Designing a nanobody against the S4 domain protein YaaA

Our target was YaaA, a small S4 domain-containing protein from Eubacteriales. The site was a largely hydrophobic helix face, together with the loops and strand beside it.

Here is the target sequence: MISFKIEGEYIKLDQLLKAASVADSGGQAKIFINAGMVTVNGEVVKQRGKKIYPGDDIMIDQTHIQVIC

And here is the starting binder, a nanobody, numbered sequentially rather than by an antibody scheme: EVQVVESGGGLVQPGGSLRLSCAASGFSTVGVDVHMAWYRQAPGNQHERVAIILADGIIFYRDSVKGRFTISRDNAKNTGYLQMNSLKSEDTAVYYCATILVTEGPRPKPFMYWGQGTQVTVSS

A model of the two together, with the target as the first chain:
């Protein structure tokens, strides 16, 4: 479980994966998202620019990211 | 029922080699993308992804194993492999094979399966 604090209203999904060190680069994050490996609140999201808000739960591999403000 | 079985671990001296195998069964490959990954966990540490091979053949390695480990797969057998060369004491861990199924279609869903792991011990 990683609690990730954002300072703005939201963060884009690919930026979140990179900032949380789940992906090594934006390119790796994009590939993982396009591969269907990432869920947001239990549903697969294939849009790398998906807006993620405080309270959203992201899962990739064994990593759970809880976004907070 | 999906089953994932890892094998090929053991005790090896530094500089040695091991080849891990991952046998995945109990699922249809029709309408499913299959990704395979290797993770490891040393005592007191969290799981870390060592290598991943995606359904389309894209491969990523953890930086600490690049050039020493090679991931591959045999899609006809749903079997993955991790060739580990130039082993170091820091590679000592339980190694887990993860099989990640993503259903095709308008509502894709990921399912992740892995087994009980195989111990790799690198010591002189």

The structures and every shift in binding came from computation, and none was checked by experiment.

At the outset, the binder's CDR2 covered target I31 and F32, CDR1 met A35 and M37, CDR3 reached across G36, T39 and V44, and the framework engaged D61 and Q62. Each mutant was made from, and compared with, the best design so far, which we'll call the baseline. Swaps were carried forward only where I say so.

1. The swaps L54V in CDR2 and E104R in CDR3 were together predicted to improve binding. Leucine had grazed target I31, A35 and M37, whereas valine grazed just I31 and A35. Position 104 made no lasting contact either way. Elsewhere, binder R49 gained a hydrogen bond to the backbone of target V22. We can't divide the credit, and both swaps entered the baseline.

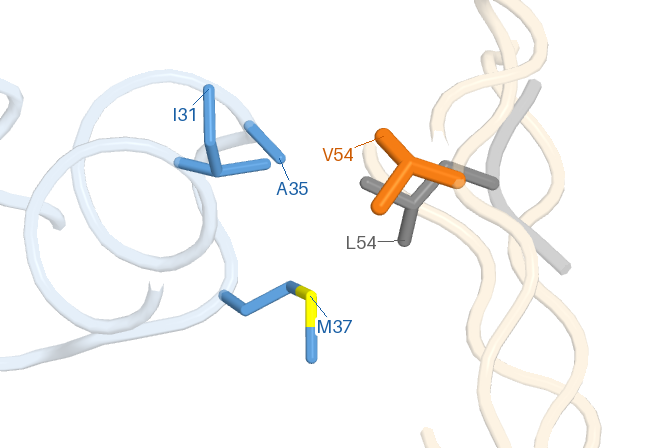
L54V beside target I31, A35 and M37, with the old side chain gray, the new one orange and target residues blue. Throughout, dashed lines are the polar contacts of just the one model drawn; the text follows the consensus of the predictions, so the two can differ.

2. With V54A and the CDR3 swap I100R, the mutant was predicted to bind far worse. Valine had brushed the target helix, and isoleucine had brushed target M37 and D61. No reliable bound arrangement emerged, so I can only suggest that a long, charged arginine was hard to accommodate.

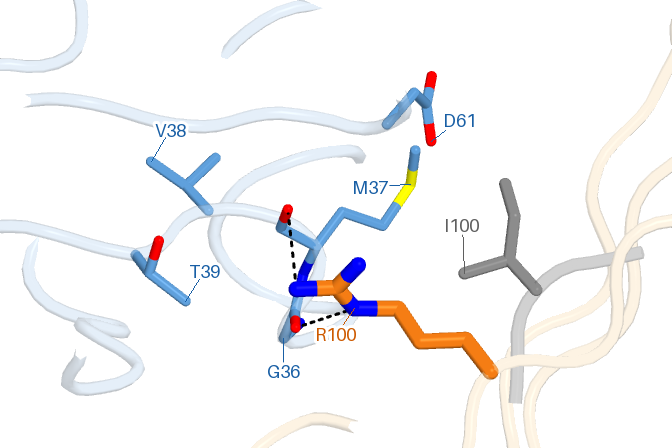
I100R with target G36, M37, V38, T39 and D61.

3. Pairing H35V in CDR1 with V102Q in CDR3 was expected to hurt badly. Histidine had hydrogen-bonded to the backbone of target A35 and leaned on M37, while binder V102 had rested against target G36. The mutant couldn't be placed with confidence, and either swap might have been responsible.

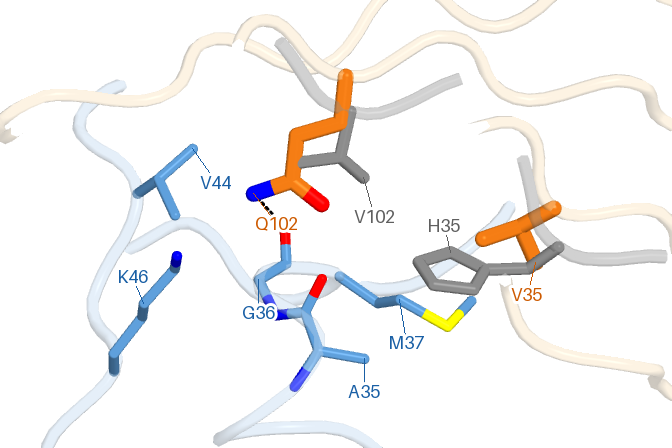
H35V and V102Q with target A35, G36, M37, V44 and K46.

4. H35L with I100H was predicted to impair binding. Both original side chains had touched target M37, the isoleucine only lightly. Changing them together may have disturbed the fit around that methionine, though the new contacts were uncertain.

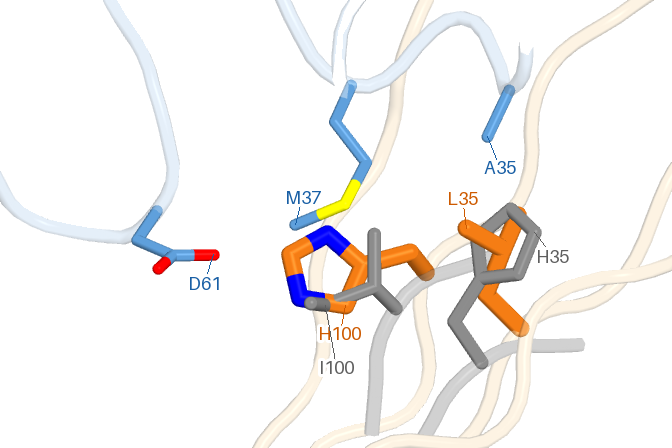
H35L and I100H near target A35, M37 and D61.

5. M112H, in CDR3, was predicted to leave binding about the same. Methionine had lain against target D61 and Q62, and histidine kept only D61. That suggested the contact with Q62 from this position mattered little.

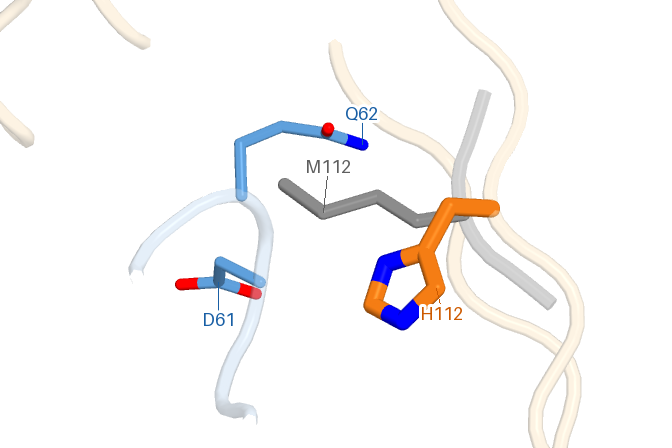
M112H beside target D61 and Q62.

6. The V54P mutant was predicted to bind much more weakly. Valine had only skimmed target I31 and A35, so lost contact seems a poor explanation. Proline restricts the backbone and lacks an amide hydrogen, which may have distorted CDR2, but there was no dependable complex to inspect.

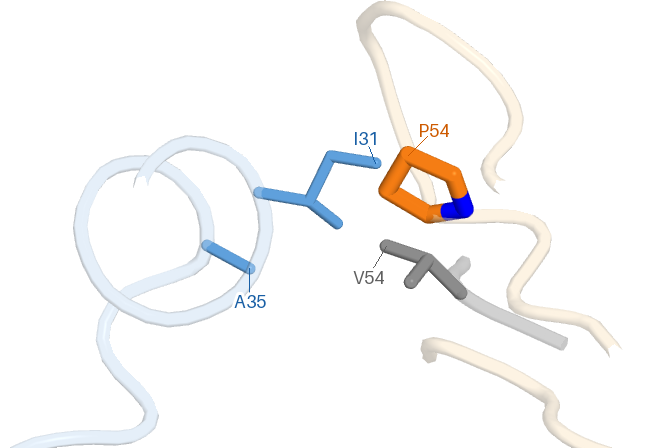
V54P beside target I31 and A35.

7. V102T was expected to hurt. Threonine kept valine's contact with target G36, added M37 and hydrogen-bonded to the backbone of A35. But notice the cost: binder H35 lost its own bond to that backbone, and binder M112 slipped off target Q62. Perhaps the new polar group competed with the histidine.

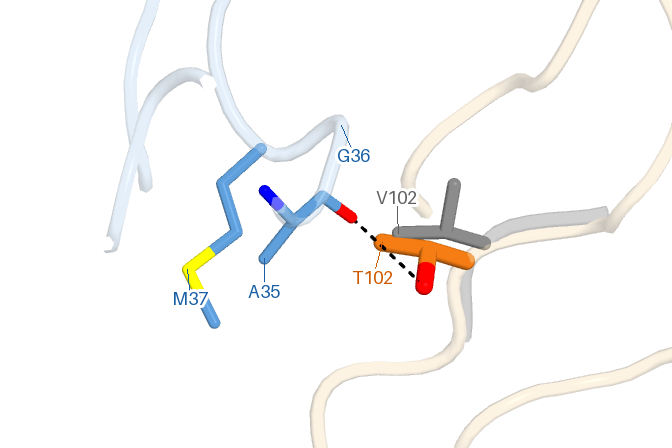
V102T with target A35, G36 and M37.

8. I52M in CDR2, combined with V102Y, was predicted to impair binding severely. Isoleucine had nestled against target F32 and M37, and valine against G36. Glycine lets a partner approach the backbone closely, so tyrosine may have lacked room. With paired swaps and no trustworthy placement, that remained a guess.

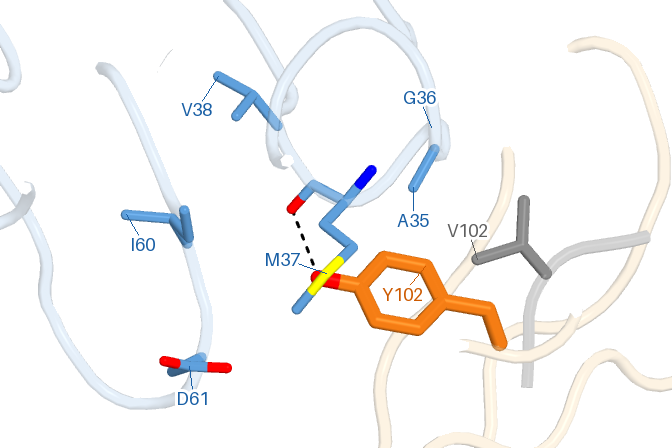
V102Y with target A35, G36, M37, V38, I60 and D61.

9. Carrying H35M alone, the nanobody was predicted to bind worse. Methionine touched target A35 and M37 but couldn't supply histidine's hydrogen bond, and binder M112 lost touch with target Q62. A flexible side chain apparently offered too little in exchange for that bond.

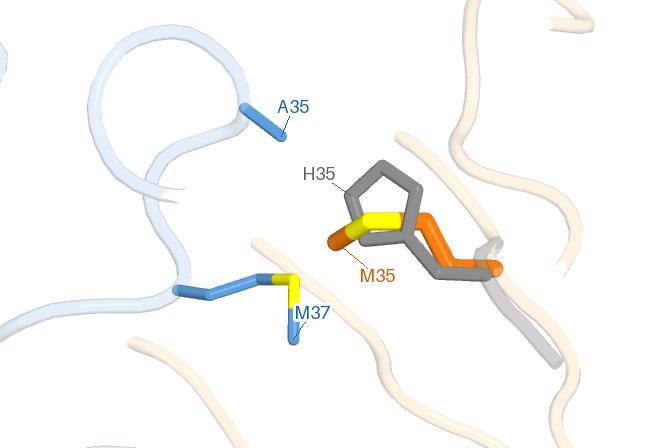
H35M beside target A35 and M37.

10. I52Y together with V102H was expected to hurt greatly. Aromatic rings replaced the branched side chains that had met target F32, M37 and G36. Crowding was plausible at either position, although the mutant's binding geometry was unresolved.

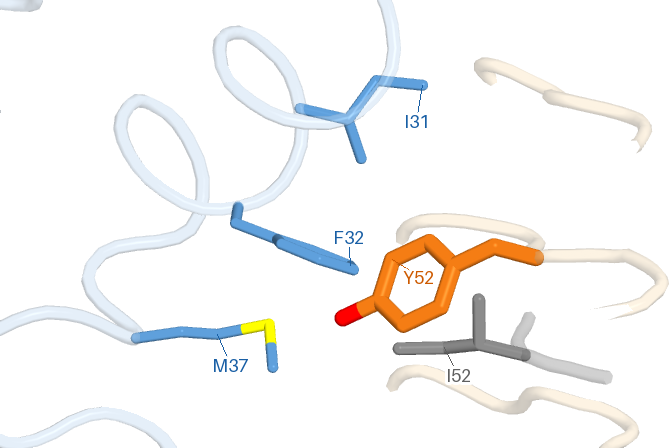
I52Y with target I31, F32 and M37.

11. The CDR2 swaps V54W and I58L gave a mutant predicted to bind far more weakly. Valine had lightly touched target I31 and A35, and isoleucine had sat against I31. Tryptophan's bulk or leucine's different branching could have spoiled the fit along the helix, but no convincing complex emerged to tell us.

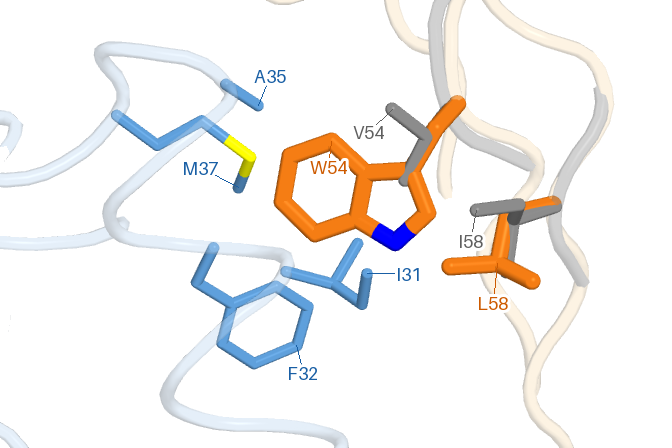
V54W and I58L, laid onto the earlier design's pose, with target I31, F32, A35 and M37.

12. For F60H, also in CDR2, the prediction was essentially no change. Histidine preserved phenylalanine's contacts with target Q28 and I31, although binder M112 parted from target Q62. A more polar ring seemed to serve about as well here.

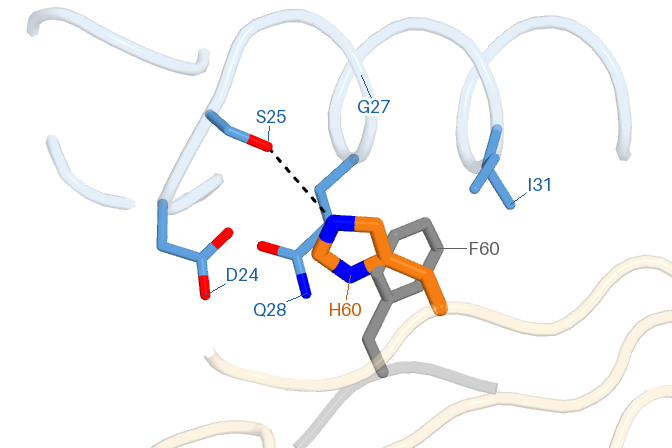
F60H with target D24, S25, G27, Q28 and I31.

13. V102S was predicted to impair binding sharply. Valine had covered target G36, and with serine the nanobody had no well-defined position. Recall that threonine, polar but valine-shaped, cost less. Together, they suggested that both valine's shape and its nonpolar surface mattered.

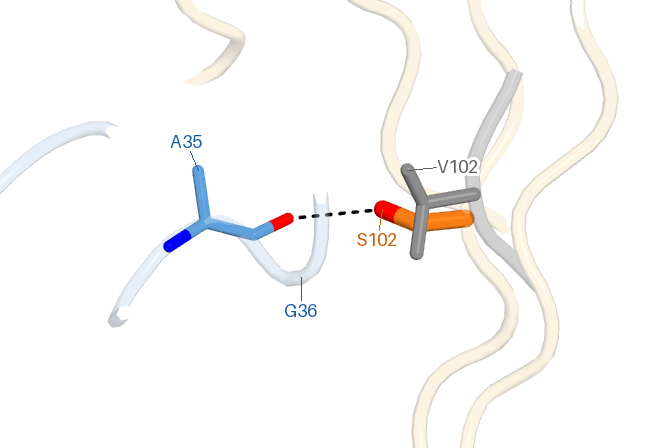
V102S beside target A35 and G36.

14. With P110N in CDR3, the mutant was predicted to bind more tightly. Proline had rested on target T39 and V44. Asparagine gave up T39, kept V44 and formed hydrogen bonds to the backbone of G36 and M37. Its amide probably satisfied exposed backbone groups in a way proline couldn't. This became the baseline.

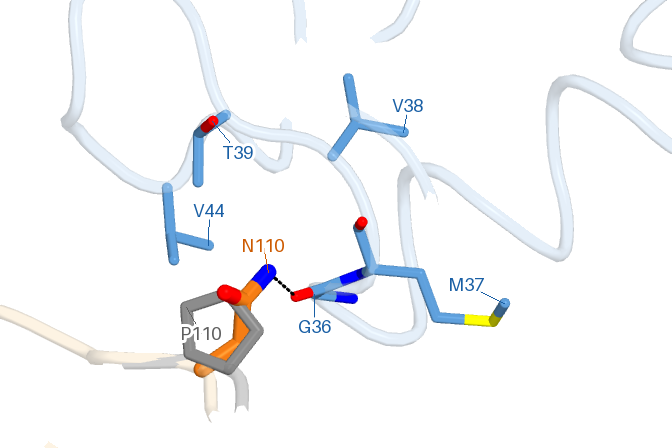
P110N with target G36, M37, V38, T39 and V44.

15. H35I was expected neither to help nor to hurt. Isoleucine stayed against target A35 and M37 without histidine's hydrogen bond, while binder V54 settled more closely onto target I31 and A35. So the bond appeared dispensable here, perhaps offset by that closer fit or by the new N110. The baseline kept histidine.

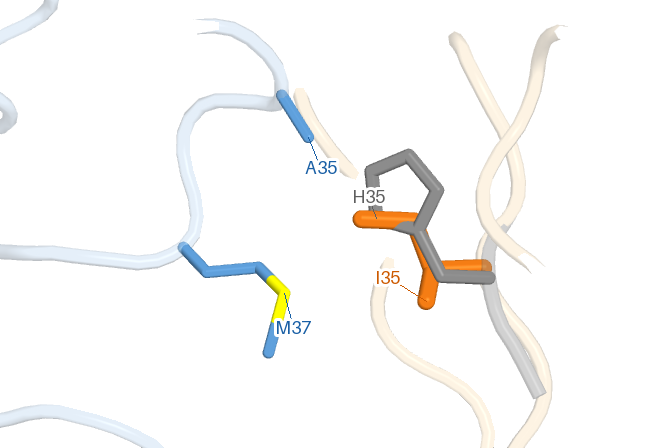
H35I beside target A35 and M37.

16. M112V was predicted to improve binding. Where methionine had pressed against target D61, valine hardly reached it. Around it, binder H47 gained a hydrogen bond to target Q62 and binder W114 came against D61, while binder R49 lost its salt bridge to D61. The shorter side chain may have let the framework settle more favorably, and the swap was kept.

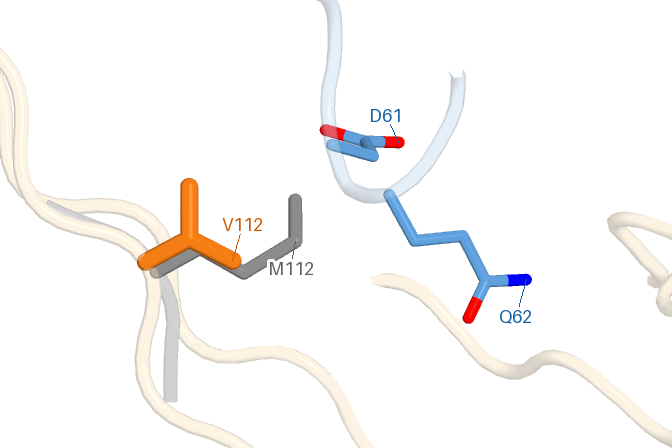
M112V beside target D61 and Q62.

That brought us to the best design overall, which carried L54V, E104R, P110N and M112V. It was predicted to bind far better than the starting nanobody, with a confidently modelled interface.

Here is its sequence: EVQVVESGGGLVQPGGSLRLSCAASGFSTVGVDVHMAWYRQAPGNQHERVAIIVADGIIFYRDSVKGRFTISRDNAKNTGYLQMNSLKSEDTAVYYCATILVTRGPRPKNFVYWGQGTQVTVSS

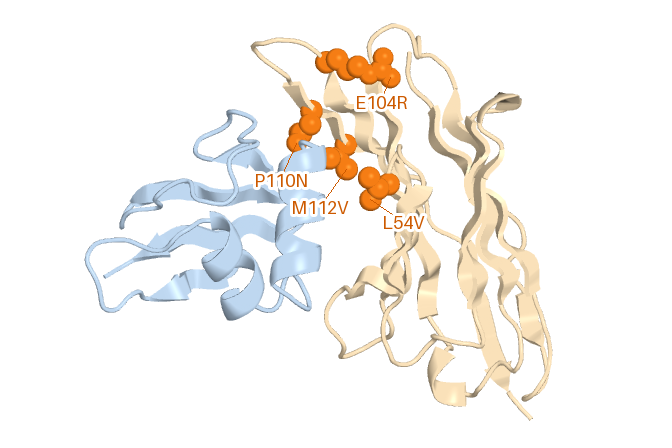
The final complex, with the target pale blue, the binder pale orange and side chains that differ from the start as orange spheres.

So what does this target want? Along its helix, the predictions favored hydrophobic cover: binder I52, I58 and F60 over target I31, F32 and nearby M37, with histidine tolerated at 60. Around target A35 to M37, they favored a compact, nonpolar valine at binder position 102 and an asparagine at 110 to bond with the backbone. Histidine suited position 35, and isoleucine matched it in a design carrying N110. At target D61 and Q62, they favored hydrogen bonds from binder Y39 and H47, the ring of W114, and a small valine at 112.

The predictions argued against serine or threonine at 102, proline at 54 and methionine at 35. Larger side chains at 52, 54, 100 and 102 also fared poorly, though only in paired swaps, so treat that warning as less certain.